The target is a DUF6869 domain-containing protein from Pseudomonadota.

Target sequence: MALTEIDRTAWISAYIKAQSSPQPVIADHPCWWAIERFMDLDQLDSAEDAWSAILGVLERRPAARVLQLLAAGPLEDLIHYWGPHFIERIEETARENAQFRALLNGVWQSSTSDIWSRVRRAALGDCS

Starting minibinder sequence: MTYEEKIEKYILHNLIAQKVVETGGDISNFKSIVGKTKEEAFEIVKKKYPERYKELLKEMLEQ

Backbone model:
């Protein structure tokens, strides 16, 4: 199903609700689908949807726990599988958005050394 | 990654967060508490919470 603004908003809201739980939500939780949806990065369209949703979650300024899980899960996966496709957008967004720079600090290395070096530089920024 | 591997990663990330909280660490910078690499962090929490790890795997992957 193509990502509409209504679908995007529902995904963002469900993700935040799920990851705000003090215990890990499991498959029978009504918001589990939002965590699981980030796990499907086989196609470029799904990766583009994930990029949009990550930015949407960040815009909501959720608690630090949610942001750390977002960084270590969905954002790291996006960089791992689609790094060459997104790296220039990552660099641009990090220059323009201090919260996105902070989010990148939660990403583990799981990409090539070339991509990882650019992610680290983007995360550190020039105070920009 | 297989679906099972994706679920395991989700579980391990949550256990990392649990370890950070339990050790009084700064959850906003939890990599400093559990190591510099993902593999190192995963091994640390598997050893720290072996029964919780098995329980979550069972709950999420059992038919």
């Amino acid at each position: 199903m193509a990502l509409t603004e209504i679908d995007r908003t529902a995904w963002i809201s469900a993700y935040i609700k799920a990851q705000s739980s003090p215990q890990p939500v499991i498959a029978d939780h009504p918001c589990w689908w939002a965590i699981e949806r980030f796990m499907d990065l086989d196609q470029l369209d799904s990766a583009e949807d994930a990029w949009s949703a990550i930015l949407g979650v960040l815009e909501r300024r959720p608690a630090a726990r949610v942001l750390q899980l977002l960084a270590a899960g969905p954002l790291e996966d996006l960089i791992h599988y689609w790094g060459p496709h997104f790296i220039e957008r990552i660099e641009e967004t990090a220059r323009e958005n201090a919260q996105f720079r902070a989010l990148l600090n939660g990403v583990w290395q799981s990409s090539t050394s070339d991509i990882w070096s650019r992610v680290r530089r983007a995360a550190l920024g020039d105070c920009s | 990654m297989t679906y099972e591997e994706k679920i395991e990663k989700y579980i391990l990330h949550n256990l990392i967060a649990q370890k950070v909280v339990e050790t009084g660490g700064d959850i906003s910078n939890f990599k400093s508490i559990v190591g510099k690499t993902k593999e190192e962090a995963f091994e640390i929490v598997k050893k720290k919470y072996p029964e919780r790890y098995k329980e979550l795997l069972k709950e999420m992957l059992e038919q």

All structures and effects described here come from computed predictions of the interface, not from measurement.

The first round replaces the binder's Lys6 with isoleucine (Lys6Ile), which is computed to be strongly unfavorable. In the parent, the best design so far, this first-helix lysine lies against the target's Met39 and hydrogen bonds to its backbone. The variant cannot be placed reliably on the target. Isoleucine is shorter and has no side-chain donor, so the loss of that bond is a plausible cause.

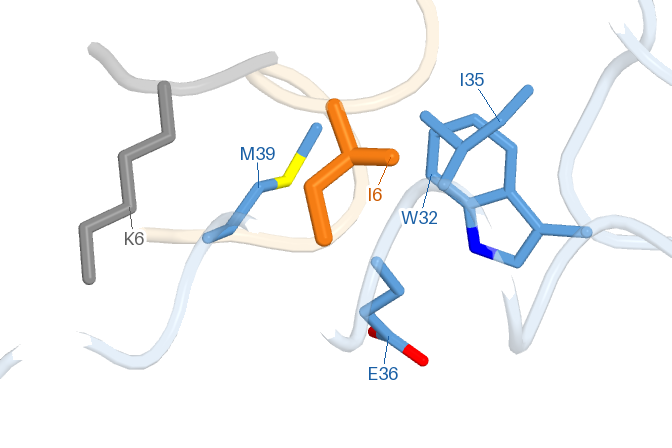
Lys6Ile on the parent's pose, with the old side chain in gray, the new one in orange and target Trp32, Ile35, Glu36 and Met39 in blue. In every panel, a dashed line is a polar contact in that particular model; the text counts only contacts that most of the models share.

Asn29Tyr+Lys31Met+Arg52Trp comes out far behind in the prediction. Of the replaced binder residues, Lys31 is the most engaged, resting on the target's Trp108 and hydrogen bonding to the backbone of Asn105 and Val107. Asn29 has no lasting partner, and Arg52 only grazes the target. Methionine cannot supply the lysine's bonds, but with no dependable model of the complex, the new aromatic residues remain suspects too.

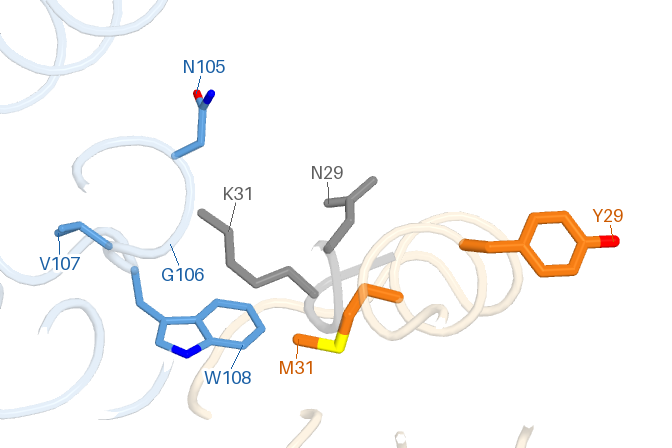
Lys31Met and Asn29Tyr on the parent's pose, near target Asn105, Gly106, Val107 and Trp108.

With Lys6Leu+Ile27Glu+Phe30Leu, the computed effect is very unfavorable, and the binder's position becomes uncertain. Leucine, like isoleucine, cannot hydrogen bond to the target's Met39 backbone. The binder also loses the ring of Phe30, which lies against target Gln68, and gains a charge at the marginal loop position 27. The Lys6 replacement might suffice to explain the result, but it is not isolated here.

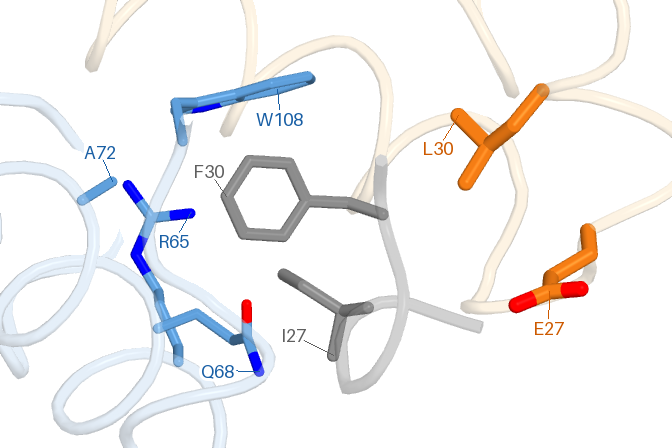
Ile27Glu and Phe30Leu on the parent's pose, beside target Arg65, Gln68, Ala72 and Trp108.

Ile27Lys is computed to be essentially neutral, and the parent is retained. The binder's isoleucine brushes target Gln68, whereas the lysine brushes Asn105, Gly106 and Trp108. Elsewhere, binder Asn14 gains contact with target Leu69. Neither side chain at position 27 engages firmly, which probably explains why a charge is tolerated there.

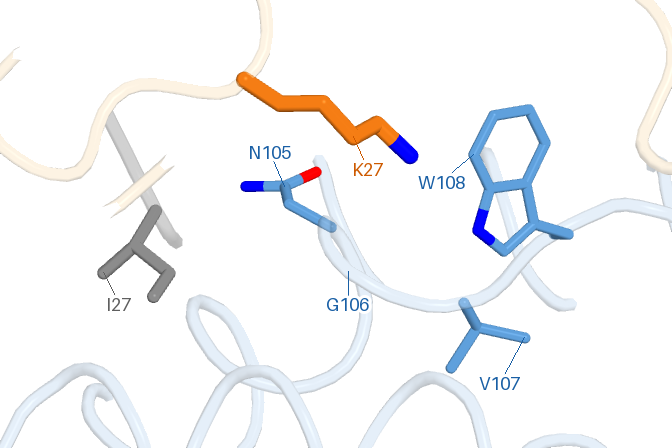
Ile27Lys, with the parent laid onto the new pose, near target Asn105, Gly106, Val107 and Trp108.

The prediction puts Lys6Ala+Lys31Arg+Glu59Met well behind the parent and offers no trustworthy arrangement of the complex. Alanine gives up the binder's reach to target Met39. Arginine keeps the charge of Lys31 beside target Trp108 but alters its shape, and Glu59 has only a glancing contact with target Ile26 to lose. The result fits a need for Lys6 without excluding the other replacements.

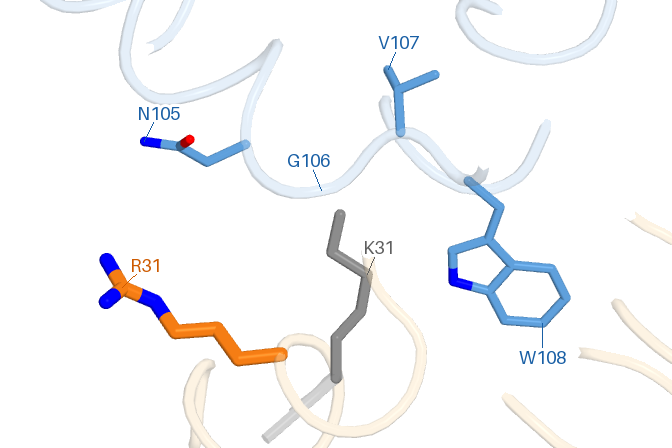
Lys31Arg beside target Asn105, Gly106, Val107 and Trp108.

Lys6Pro also proves strongly unfavorable in the calculation, leaving the binding mode unresolved. Proline lacks a backbone amide hydrogen and may disturb the binder's first helix. What it shares with isoleucine, leucine and alanine, however, is the absence of a long, positively charged side chain able to bond to the target's Met39 backbone.

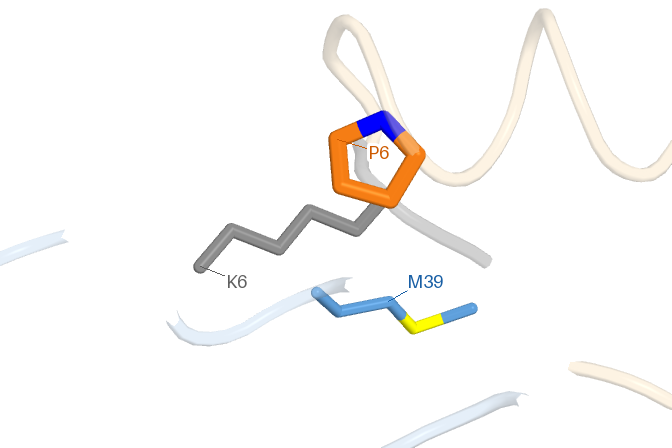
Lys6Pro on the parent's pose, next to target Met39.

His13Asn comes out ahead in the prediction and becomes the new parent. On the binder's first helix, histidine simply sits against the target's Ala72. Asparagine preserves that contact and adds a hydrogen bond to the Ala72 backbone, while neighboring Asn14 gains contact with target Leu69. The smaller amide appears better proportioned to donate to a main-chain carbonyl at such close quarters.

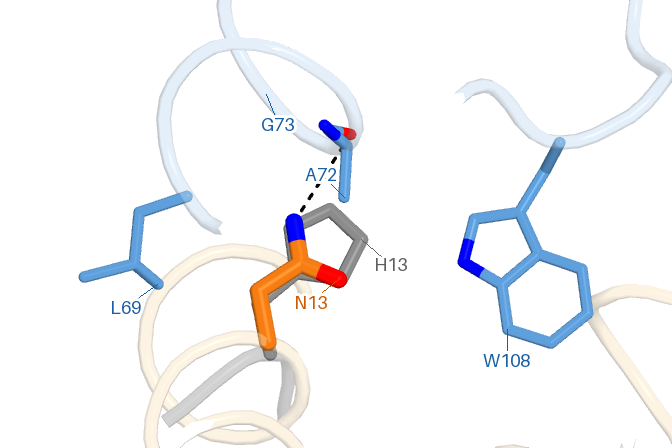
His13Asn among target Leu69, Ala72, Gly73 and Trp108.

Tyr3Phe+Asn14Gly+Lys38Glu is computed to be highly unfavorable, with no settled placement of the binder. Its Tyr3 only skims target Trp32 and Glu36 in this parent, but Asn14 contacts Pro24 and Leu69 and hydrogen bonds to Arg65, and Lys38 lies on Trp108 while forming a salt bridge with Glu76. Glycine removes a side chain and tends to weaken helices, and glutamate would face a like charge. Either could account for the loss.

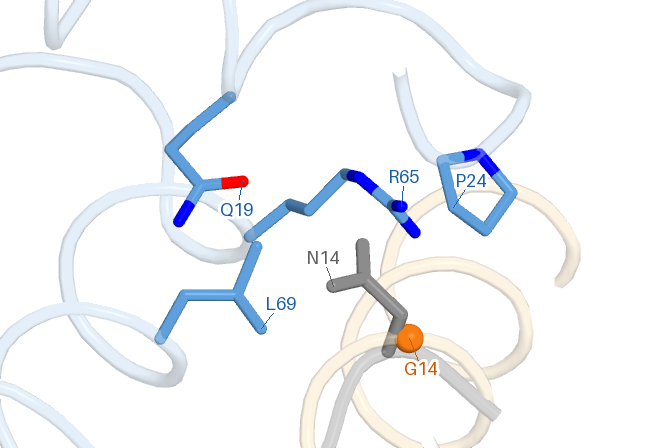
Asn14Gly on the parent's pose, facing target Gln19, Pro24, Arg65 and Leu69.

Met1Ile+Tyr3His+Asn13His falls far behind in the prediction. The binder shifts: its first residue loses a backbone hydrogen bond to target Tyr81, His3 makes only light contacts, and His13 touches Ala72 and Gly73 without the asparagine's bond. Binder Lys6 trades its bond to target Met39 for salt bridges with Glu36 and Asp40, while the Lys9 link to target Glu76 and the Asn14 link to Arg65 disappear. Restoring histidine probably contributes, although the amino-terminal replacements may be what moves the helix.

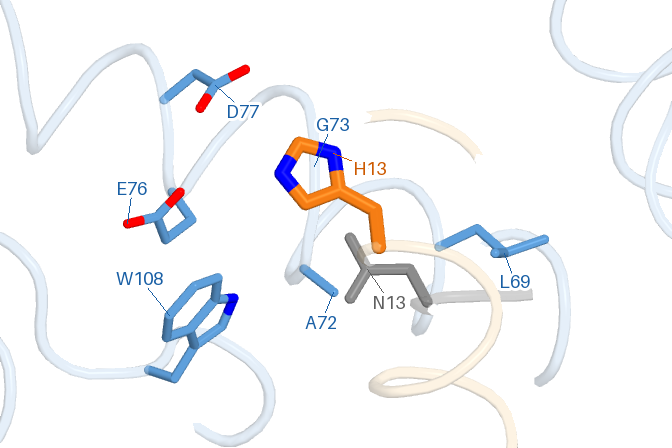
Asn13His with target Leu69, Ala72, Gly73, Glu76, Asp77 and Trp108.

For Gln18Pro+Lys38Tyr, the computed outcome is a large setback, and no reliable complex emerges. The binder's Gln18 scarcely meets target Gln23 and Arg65, but a proline within the first helix could kink it. Tyrosine at position 38 might still lie against target Trp108, yet it cannot form the salt bridge with Glu76. These possible costs cannot be separated.

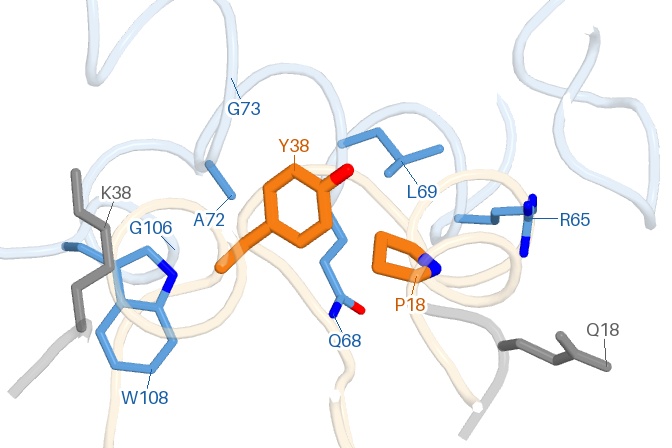
Lys38Tyr and Gln18Pro on the parent's pose, with target residues including Arg65, Gln68, Ala72 and Trp108.

Lys9Ser+Asn14Trp is computed to be unfavorable. The binder's Lys9 pairs with the target's acidic Glu76 and Asp77, whereas the short, neutral serine finds no consistent partner. Tryptophan at position 14 spreads over target Pro22, Gln23, Pro24, Arg65 and Leu69 but forfeits the hydrogen bond to Arg65. The broader contact apparently does not repay the polar interactions lost across the pair.

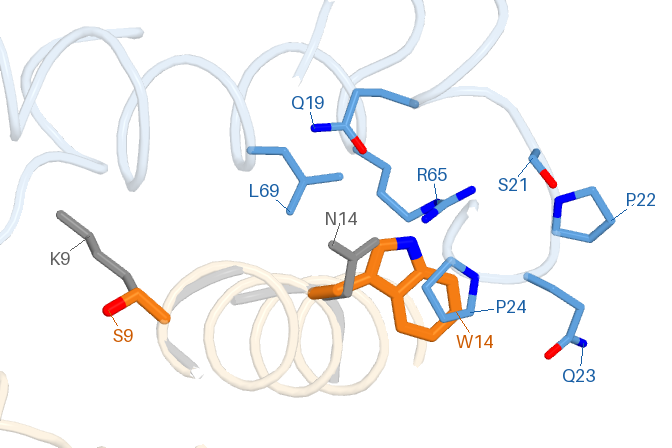
Asn14Trp and Lys9Ser, with target residues including Pro22, Gln23, Pro24, Arg65 and Leu69.

The prediction places Asn14Gln+Met60Leu ahead, and both replacements are carried forward. Glutamine, longer by a methylene, keeps the binder's contacts with target Pro24, Leu69 and Arg65 and extends a hydrogen bond to Gln19. In the fourth helix, leucine retains methionine's contacts with target Ile26 and Trp32 and adds Ala27. Smaller adjustments follow elsewhere, including contact between binder Ile7 and target Met39. Both replacements keep the original chemistry with a seemingly better fit, so neither can take sole credit.

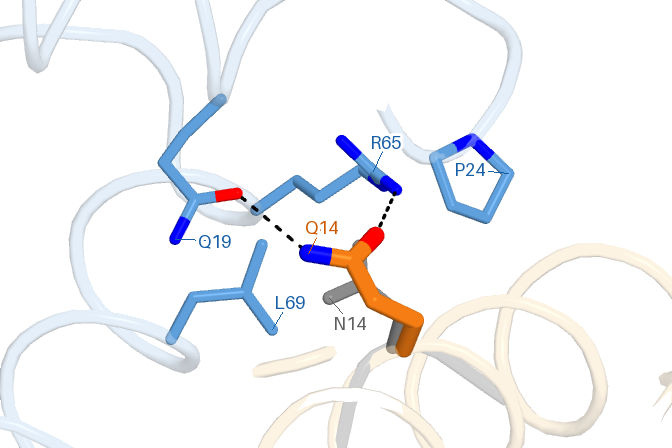
Asn14Gln among target Gln19, Pro24, Arg65 and Leu69.

Ile11Val+Ile27Leu+Thr37Pro comes out behind this new parent in the prediction. Binder position 11 stays clear of the target, and position 37 remains at the fringe of target Trp108. At position 27, isoleucine's contact with target Ala64 gives way to a looser approach to Ala64 and Gln68. These modest differences do not clearly explain the result, and effects on the binder's own fold are possible.

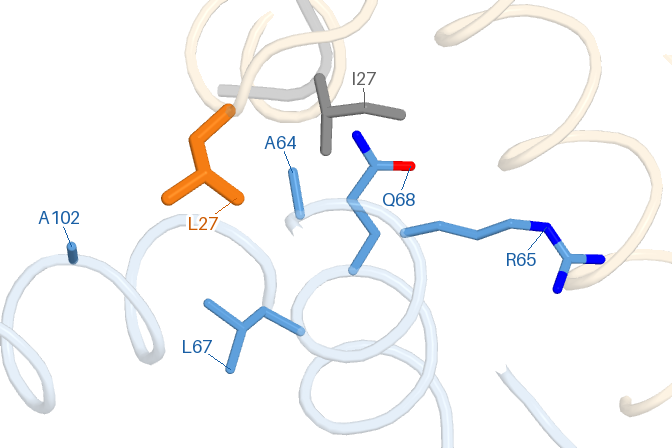
Ile27Leu near target Ala64, Arg65, Leu67, Gln68 and Ala102.

On its own, Phe30Asp is computed to be severely unfavorable. The phenylalanine, in the binder's second helix, lies against target Gln68, Gly106 and Trp108, and aspartate holds none of these contacts. The whole binder moves, breaking even the distant hydrogen bonds from Met1, Tyr3 and Lys6 to target Tyr81, Glu36 and Met39, respectively. This suggests that the large nonpolar ring helps seat the binder in a way a small carboxylate cannot.

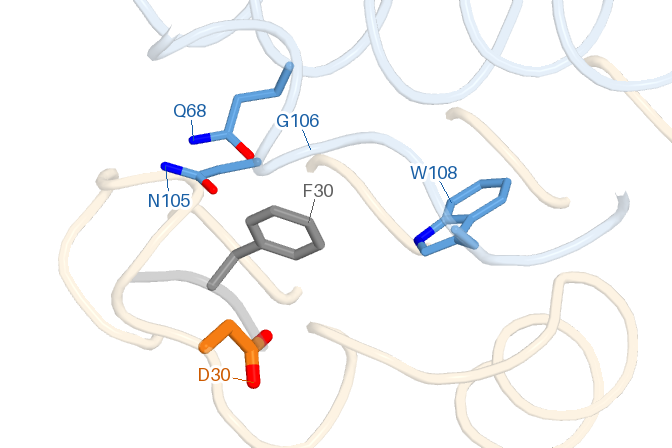
Phe30Asp beside target Gln68, Asn105, Gly106 and Trp108.

Met1Pro+Leu60Ser+Gln63Glu loses ground in the prediction. Proline touches the target's Tyr81 but lacks the backbone hydrogen bond made by Met1. Serine withdraws from the patch of target Ile26, Ala27 and Trp32 that leucine covers, and binder Glu59 also loses Ile26. Position 63 is peripheral in both designs. Uncovering the hydrophobic patch is a likely cost, possibly compounded by the change at the amino terminus.

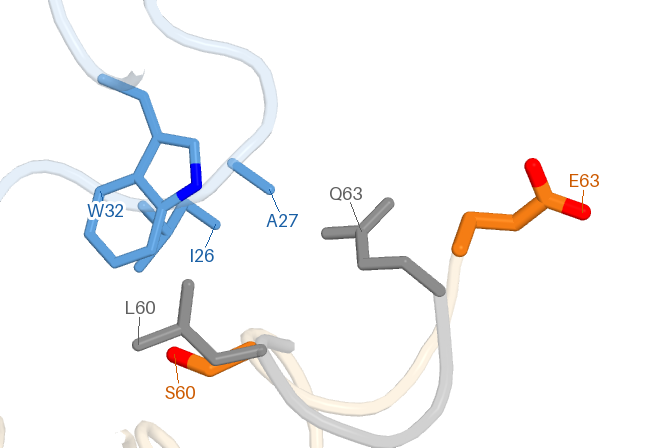
Leu60Ser and Gln63Glu near target Ile26, Ala27 and Trp32.

The computed effect of Gln14Ile+Lys38Leu+Arg52Trp is strongly unfavorable, and the model cannot locate the binder with confidence. Each replacement puts a hydrophobic side chain where the parent makes a polar link to the target: Gln14 to Gln19 and Arg65, Lys38 to Glu76, and Arg52 to Gln23. Their combined removal is a reasonable explanation, although the individual shares are unknown.

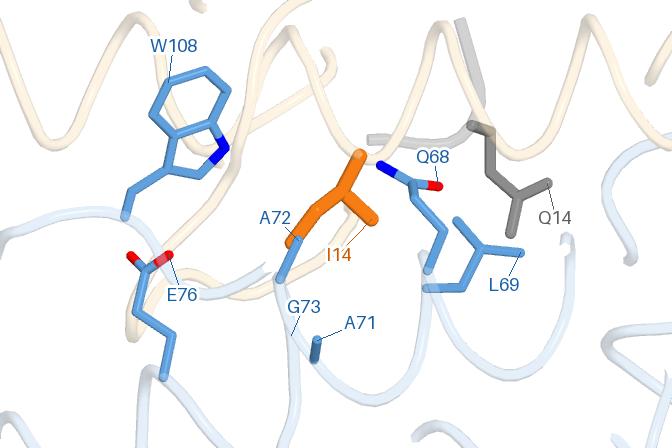
Gln14Ile on the parent's pose, with target residues including Gln68, Leu69, Ala72, Glu76 and Trp108.

Val21Glu+Ile27Leu+Ser28Val is computed to be favorable, and all three replacements enter the parent. Near the end of the binder's first helix, an unengaged valine becomes a glutamate that forms a salt bridge with target Arg65. Position 27 moves from target Ala64 to Gln68, while position 28 stays out of contact. Binder Tyr10 and Phe30 also gain target Met39 and Asn105, respectively, though Lys31 loses its bond to Val107. The charge pair is the most evident explanation, since Ile27Leu also appears in an unfavorable combination, but it is not tested alone.

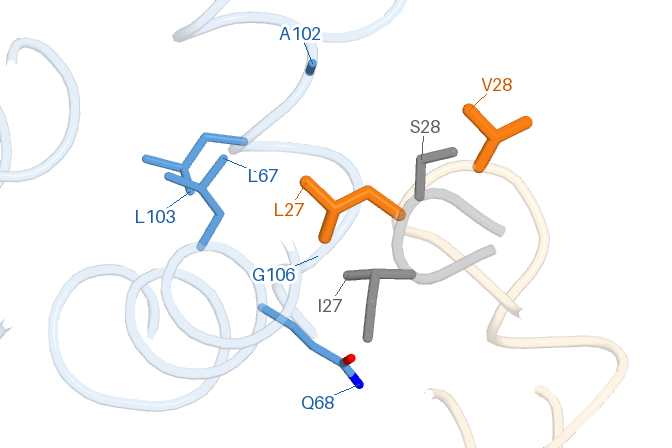
Ile27Leu and Ser28Val, with the parent laid onto the new pose, near target Leu67, Gln68, Ala102, Leu103 and Gly106.

Lys9Arg comes out behind in the prediction. Arginine maintains the binder's salt bridges with target Glu76 and Asp77. Elsewhere, binder Phe30 loses target Asn105, while Met1 gains contact with Tyr81 and Lys38 bonds to the Ala72 backbone. The contacts give no clear reason for the decline, though the bulkier guanidinium group may fit less comfortably.

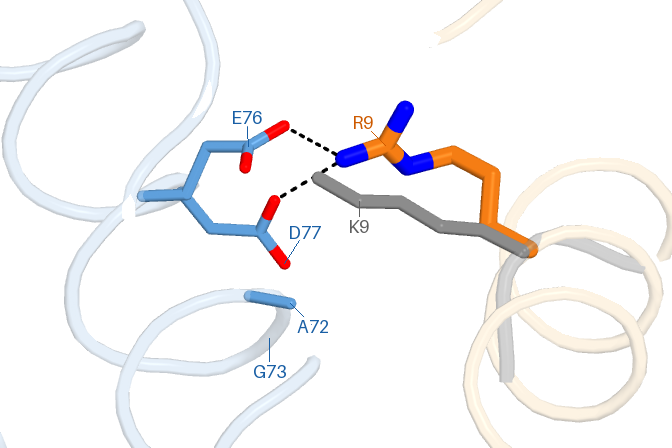
Lys9Arg facing target Ala72, Gly73, Glu76 and Asp77.

Lys9Arg+Thr37Asp is likewise computed to be unfavorable. Arginine again pairs with target Glu76 and Asp77, and aspartate, like threonine, only skirts Trp108. Binder Lys31 regains its bond to the target's Val107 backbone but comes close to the like charge of Arg120. Because Lys9Arg is unfavorable alone, it could explain this result, and the aspartate does not rescue it.

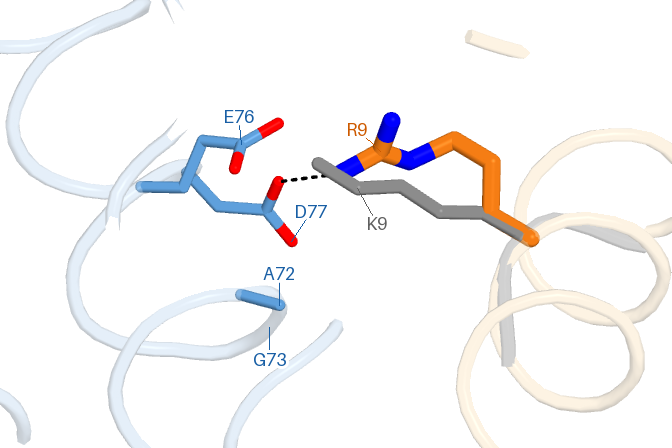
Lys9Arg in the double variant, with target Ala72, Gly73, Glu76 and Asp77.

The best design overall carries His13Asn+Asn14Gln+Val21Glu+Ile27Leu+Ser28Val+Met60Leu. It comes out far ahead of the starting design in the prediction, with a confidently modelled interface.

Final sequence: MTYEEKIEKYILNQLIAQKVEETGGDLVNFKSIVGKTKEEAFEIVKKKYPERYKELLKELLEQ

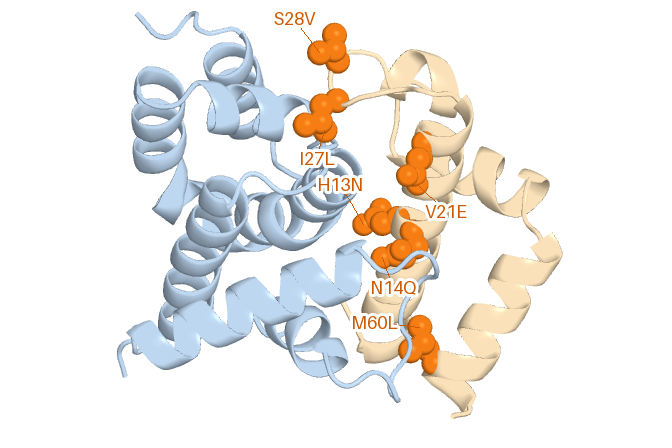
The final complex, with the target in pale blue, the binder in pale orange and side chains that differ from the start as orange spheres.

For this target, the predictions favor a first helix bearing polar side chains of well-matched length. Lysine is preferred at binder position 6, bonding to the target's Met39 backbone, and at position 9, where it does better than arginine against Glu76 and Asp77. Asparagine at position 13 suits the Ala72 backbone. Glutamine at 14, reaching Gln19 and Arg65, and glutamate at 21, pairing with Arg65, are supported as parts of favorable combinations. Binder Ile7 and Tyr10, never replaced, cover target Trp32 and Met39.

Beyond that helix, the predictions favor a large nonpolar residue such as phenylalanine at binder position 30, beside target Trp108. With less direct evidence, they also favor keeping Lys31 against Trp108, Lys38 between Trp108 and Glu76, and leucine at position 60 over Ile26, Ala27 and Trp32. Position 27 appears more tolerant. The changes to avoid, on these predictions, are removing Lys6, placing a small acidic residue at position 30, and trading the polar links at positions 14 and 38 for hydrophobic bulk. Proline within the first helix appears only in strongly disfavored designs.